Shaping a nanobody against a Pseudomonas DUF5064 family protein

The target, a DUF5064 family protein from Pseudomonas: MRPITITKYAQGLRAPQGVWTDADDPNFQRCVFGGQEMLLVSVGDADLTYDLVFMSFKMAGFHSLEVAKESAQAFALKVLKLVTESAATLEPIQFSVERALDPSAPFPG

The starting nanobody (VHH): QVQLQESGGGLVQAGGSLRLSCAASGSLSSSAIVGWYRQAPGKQREFVAISFQGETYYAGSVKGRFTISRDNAKNTVYLQMNSLEPEDTAVYYCNVDQNFERYWGQGTQVTVSA

Co-folded model of the target and the binder:
Amino acid sequence: MRPITITKYAQGLRAPQGVWTDADDPNFQRCVFGGQEMLLVSVGDADLTYDLVFMSFKMAGFHSLEVAKESAQAFALKVLKLVTESAATLEPIQFSVERALDPSAPFPG
Amino acid sequence: QVQLQESGGGLVQAGGSLRLSCAASGSLSSSAIVGWYRQAPGKQREFVAISFQGETYYAGSVKGRFTISRDNAKNTVYLQMNSLEPEDTAVYYCNVDQNFERYWGQGTQVTVSA
């Protein structure tokens, strides 16, 4: 059986995982989990909150940058697990991620 | 490599509208961060709008008046600008960020007269 190799087009899989990059833009930062990019966005003007966006899921309304970053891995793992389970079962929509990713509630981890 | 070409800029009176387009000549990832930035004379380039994986974010000064969108089939990013004000006068730049590389267009001038 042939080995599975990472190709040159898999730049996200070759990037450091779980490391936040300071972007030139002060409004957002980026991090990679499982080869997929997560965006952290500063929202608002005077009363900043923070959103995490990953694979078309969102956790919104963190009041602390540090808390958002601390939640990122658990959020990513939850999303990746849902995607993996969908691929494993070949079930199209068995996942209700809206409850697990309520934008107004802290991620339970 | 991605090359970006903006169009749709011009002169418009206050209260008017313009739609900017940004045609990409390379492949845009569905996970790319796409956005619009602007630079007024003598000022630093500032964030206007971004779109990422179905989410959109706007600078406070344009929220409610500007709308970013993208058409993946046409490989094009749009900025609909309504209720334009003289303070919106700037060169507008399309931006794509994918695979940790940022690509910029040449810019299109938007001038809003009182």

The target's site combined hydrophobic strand residues (F28, V32, L39, V41, V53) with charged ones (R30, E37, K58), flanked by loops and a helix. The nanobody initially met it with all three CDR loops and framework residues Y37 and F47. Numbering is sequential along each chain. All structures and outcomes here were predicted by computation, and none was checked by experiment.

1. The first candidate changed F to M at position 52 and Y to R at 57, in CDR2. F52 had touched target L39 and V53, while Y57 lay against target V41 and V43 and hydrogen-bonded to target D51. Predicted affinity fell steeply. No reliable pose emerged, perhaps because this hydrophobic patch needed aromatic cover.

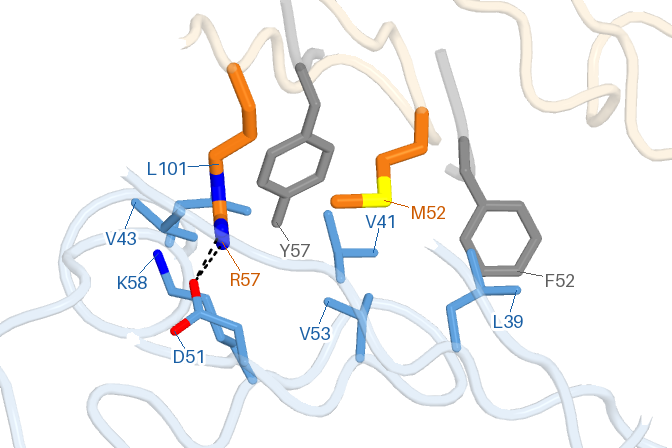
Y to R at 57 and F to M at 52 near target L39, V41 and D51, with old side chains gray, new ones orange and target residues blue. In every panel, a dashed line is a polar contact in that particular model; the discussion ignores those that don't recur across predictions.

2. Next came S to N at position 31, which had no stable contact, and R to V at 102, which grazed target D24 and F28. This candidate was far inferior by the score. Its placement was uncertain, and such sparse contacts did not explain the loss.

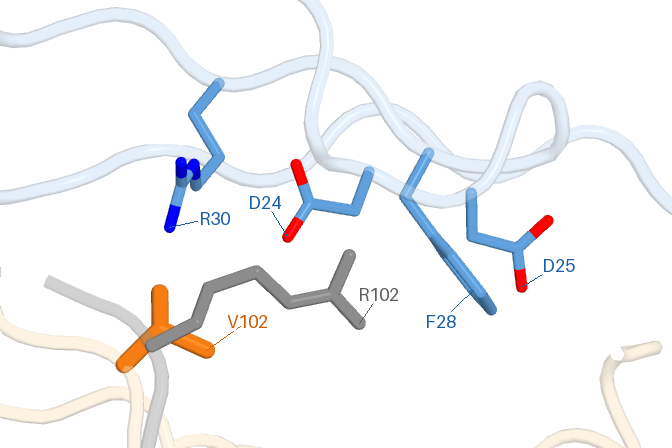
R to V at 102, beside target D24 and F28.

3. The changes I to L at position 33 and F to H at 100 replaced residues resting on target R30 and V32, respectively. Predicted affinity held about level, so the starting sequence remained the working design. L33 reached target F28 and L39, H100 met target Q11, and binder Q53 stopped packing against target M55, suggesting an even trade.

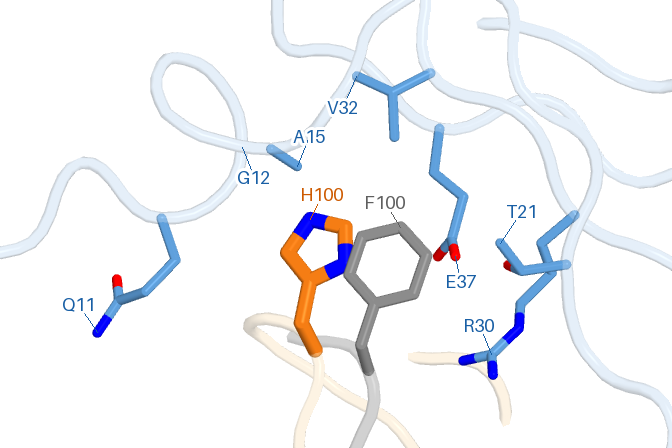
F to H at 100, near target Q11 and V32.

4. This candidate combined F to W at position 52, E to P at 55, Y to K at 57 and F to L at 100. The aromatics had covered the target's hydrophobic strands, and E55 had formed a salt bridge with target K58. Predicted affinity fell sharply. With no dependable pose, no single change could be blamed.

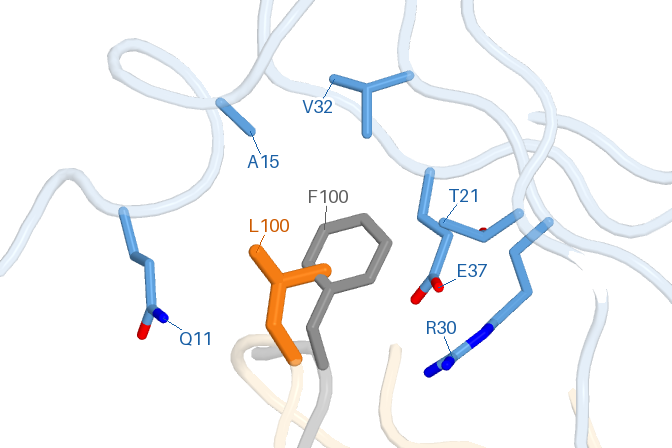
F to L at 100, overlaid on the earlier pose near target R30 and V32.

5. I to V at position 33 and F to L at 100 shrank the neighbors of target R30 and V32. The result was inferior by the score. V33 still touched target R30, but L100 only brushed target A15 and E37. Losing the V32 contact probably outweighed new packing by binder Y37 and D97.

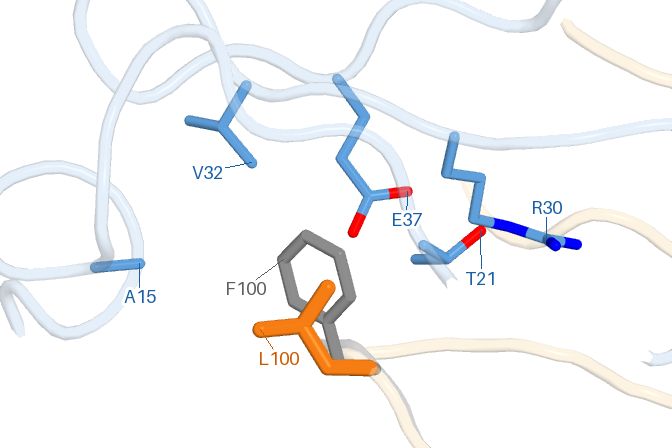
F to L at 100, among target A15, V32 and E37.

6. Here the changes were S to L at position 29, Q to G at 53, F to G at 100 and R to K at 102. The main contacts involved were Q53's hydrogen bonds to the backbone of target M55 and S56, and F100's packing against target V32. Predicted affinity fell. No trustworthy pose was available to show why.

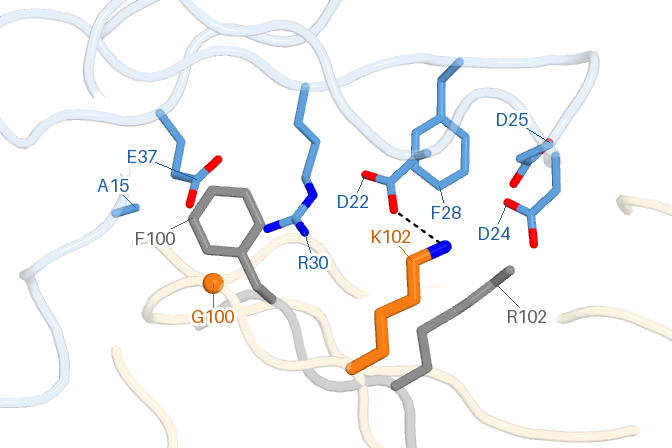
F to G at 100 and R to K at 102, near target F28 and R30.

7. Q to G at position 53 was joined by Y to W at 57, D to S at 97 and R to W at 102. The old residues had met target M55 and S56, the V41 patch, R30 (by a salt bridge) and, faintly, D24 and F28, respectively. Predicted affinity rose, and this became the working design. W57 spread over target F28, L39, V41 and V53, and S97 hydrogen-bonded to target E37. W102 lay against target D22, A23 and R30 and hydrogen-bonded to target T21, while G53 made little contact. The broad indole rings plausibly buried more surface.

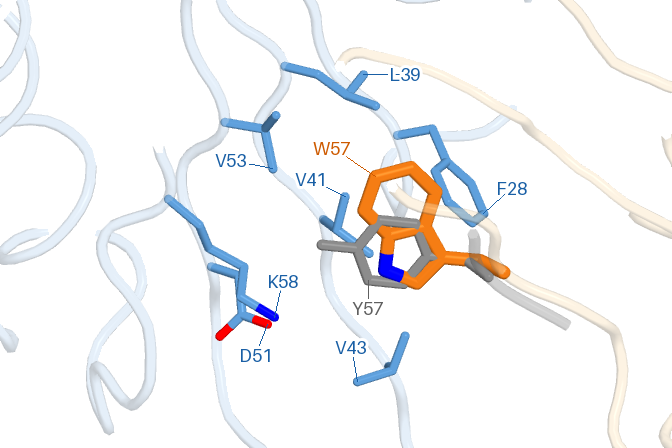
Y to W at 57, with target F28, L39, V41 and V53.

8. G to A at position 53, which skimmed target V53 and S56, accompanied E to R at 55, the partner of target K58. By the score, the pair was far inferior to the working design. The pose was unresolved; repulsion from K58 or crowding at 53 may have contributed.

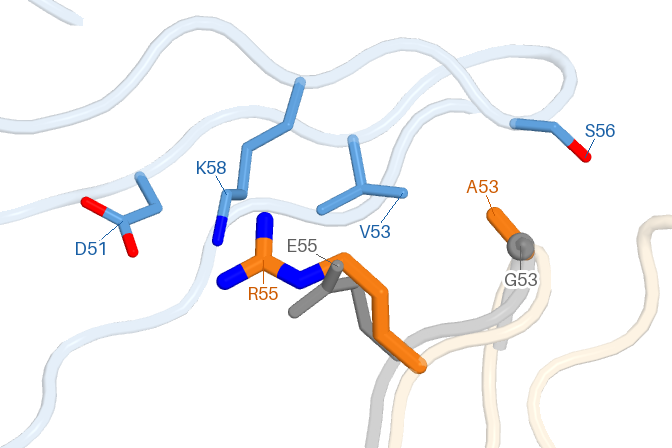
E to R at 55 and G to A at 53, overlaid on the earlier pose near target S56 and K58.

9. G to M at position 53 and S to H at 97 enlarged residues beside target S56 and E37, respectively. A large fall in predicted affinity followed. No convincing pose formed, possibly because one or both positions lacked room.

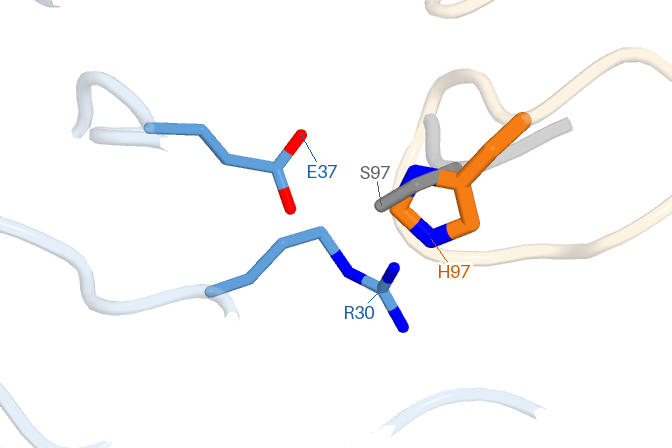
S to H at 97, near target R30 and E37.

10. W to Y at position 57 and W to R at 102 restored the original residues where tryptophans had covered the target's hydrophobic strands and its T21 to A23 loop. Predicted affinity fell greatly. The pose became unreliable, suggesting that the earlier gain depended on at least one tryptophan.

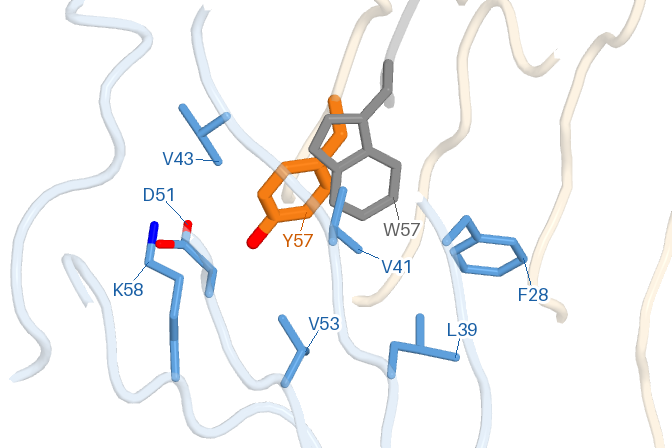
W to Y at 57, near target F28, L39 and V41.

11. F changed to L at both position 52 and position 100. F52 had contacted target E37, M38, L39 and V53, and F100 target Q11, G12, A15 and V32. The candidate proved far inferior by the score. It had no clear placement; perhaps branched leucine could not replace the flat ring at 52.

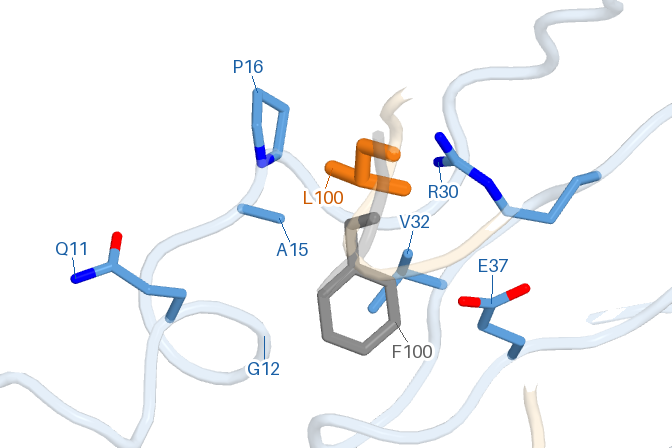
F to L at 100, overlaid on the earlier pose near target Q11, A15 and V32.

12. S to L at position 29, which lacked a stable contact, was paired with F to G at 100, whose backbone hydrogen-bonded to target R30. Predicted affinity rose, and both changes were kept. L29 still had no lasting contact, but G100's backbone bonded to both target R30 and E37. Binder N99 gained packing against target Q11 and G12 and a backbone bond to E37, so glycine probably let CDR3 settle closer. Both changes had appeared in candidate 6, suggesting that their benefit depended on the residues now at 57, 97 or 102.

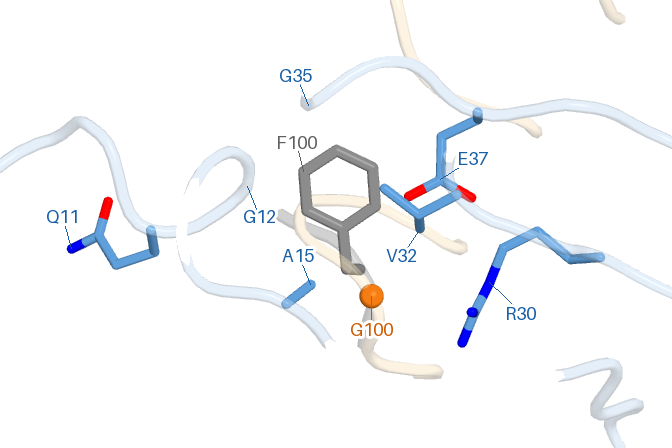
F to G at 100, with target Q11, R30 and E37.

13. V to L at position 34, without a steady target partner, came with E to L at 55, which had paired with target K58. The candidate was superior by the score and became the working design. L34 made no stable contact, while L55 rested on target V53. Hydrophobic packing may have been worth more than the salt bridge, though L34 could have helped internally.

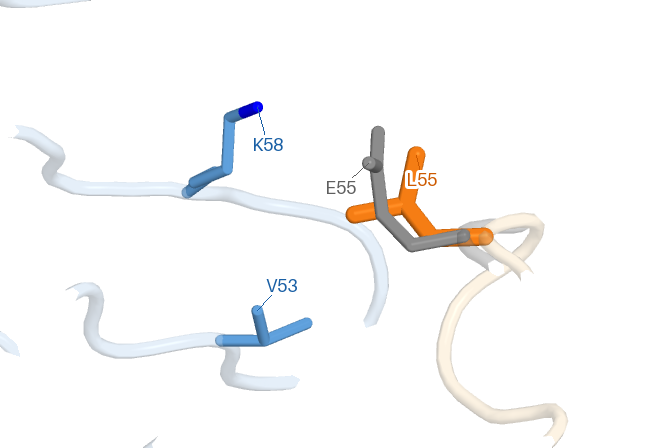
E to L at 55, beside target V53 and K58.

14. G to S at position 100 and W to V at 102 altered the residues hydrogen-bonded to target R30 and E37, and to target T21. Predicted affinity fell. Both replacements made only glancing contacts, and binder S97 lost its bond to target E37, suggesting that the CDR3 network had loosened.

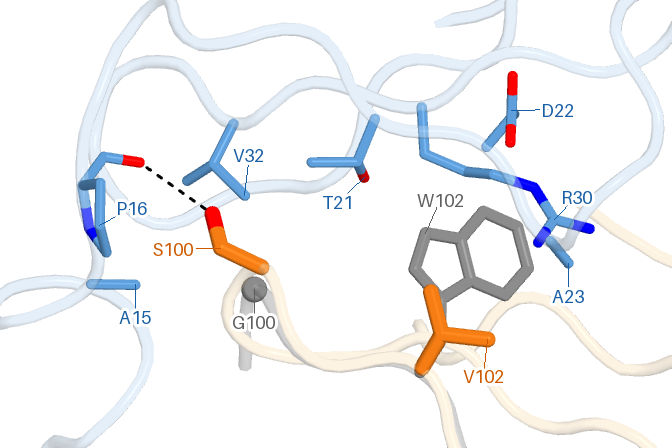
W to V at 102 and G to S at 100, near target T21, A23 and R30.

15. Another candidate carried I to L at position 50, N to H at 95, S to N at 97 and G to M at 100. I50 had touched target F28, N95 had grazed target A23, and the others had bonded to target R30 and E37. It was greatly inferior by the score. No firm pose emerged, possibly because CDR3 was crowded.

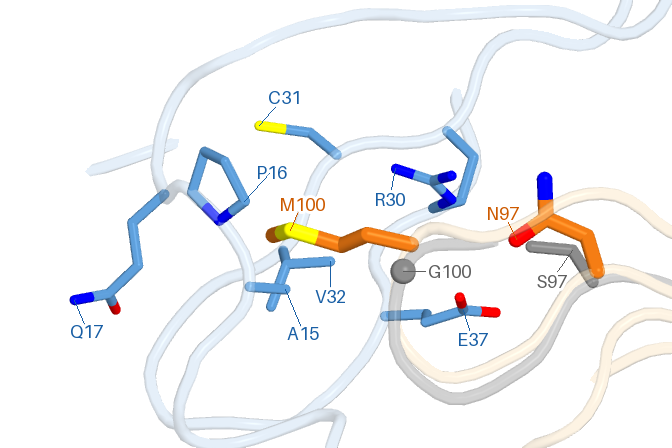
G to M at 100 and S to N at 97, overlaid on the earlier pose near target R30 and E37.

16. I to L at position 50 was combined with F to P at 52, G to L at 53 and W to F at 102. The old residues' contacts included target F28, L39, S56 (lightly) and T21, respectively. Predicted affinity fell heavily. The placement was doubtful, but proline may have distorted CDR2, and phenylalanine lacked tryptophan's hydrogen-bond donor.

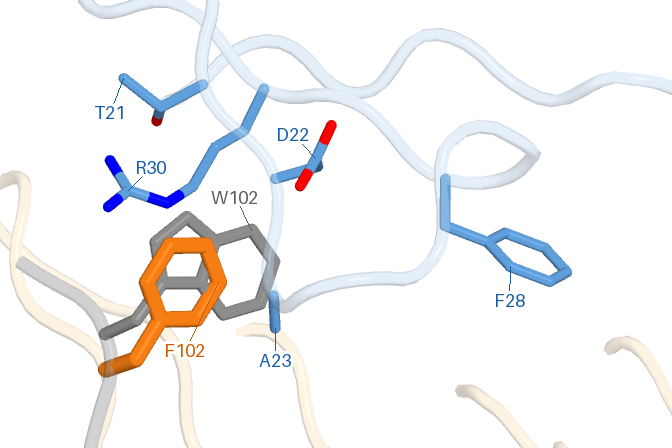
W to F at 102, beside target T21, A23 and R30.

17. L to F at position 55, against target V53, accompanied G to F at 100, bonded to target R30 and E37. By the score, this was far inferior. F55 added contacts with target S56 and K58, and F100 leaned on target R30 and V32. However, the backbone bond from 100 to E37 disappeared, as did binder N99's packing against target G12, probably outweighing those additions.

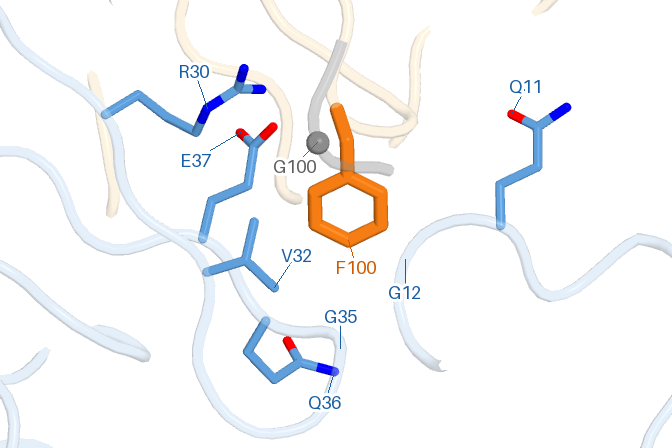
G to F at 100, among target R30, V32 and E37.

18. S to D at position 97 and G to S at 100 again replaced partners of target R30 and E37. Predicted affinity fell a long way. No credible pose resulted; aspartate may have repelled E37 in this loop arrangement, or serine hindered the close approach.

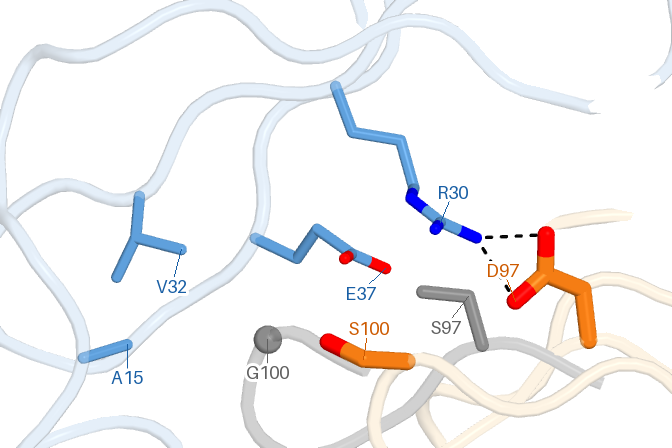
S to D at 97 and G to S at 100, near target R30 and E37.

Candidate 13 was the best overall, far superior to the start by the score. It carried the new residues L29, L34, G53, L55, W57, S97, G100 and W102, and its interface was confidently predicted.

Its sequence: QVQLQESGGGLVQAGGSLRLSCAASGSLLSSAILGWYRQAPGKQREFVAISFGGLTWYAGSVKGRFTISRDNAKNTVYLQMNSLEPEDTAVYYCNVSQNGEWYWGQGTQVTVSA

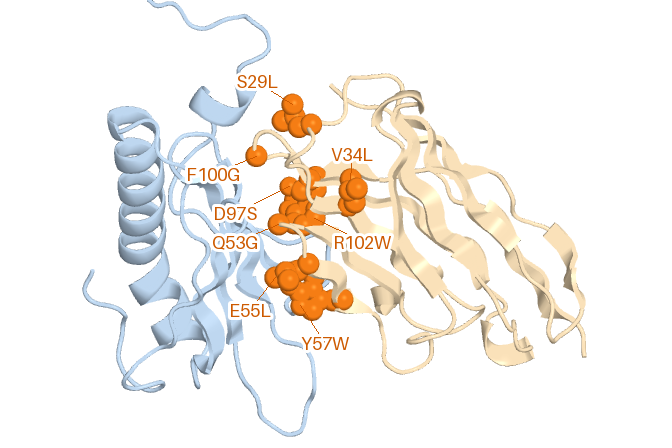
The whole final complex, with the target pale blue, the binder pale orange and side chains that differ from the start as orange spheres.

The predictions favored hydrophobic cover for the target's F28, L39, V41 and V53, supplied by aromatic F47, F52 and W57 and aliphatic I33, I50 and L55 on the binder. At target R30 and E37 they favored small residues, with S97 and the G100 backbone forming hydrogen bonds while N99 met the target's helix. Binder W102 and Y37 added ring packing and hydrogen bonds at the target's T21 to D25 loop. They disfavored candidates with positive charge at 55 or 57, a replacement for F52 or W102, or, once this arrangement had formed, larger residues at 53, 97 or 100. Because changes always came in groups, each positional preference remained an inference.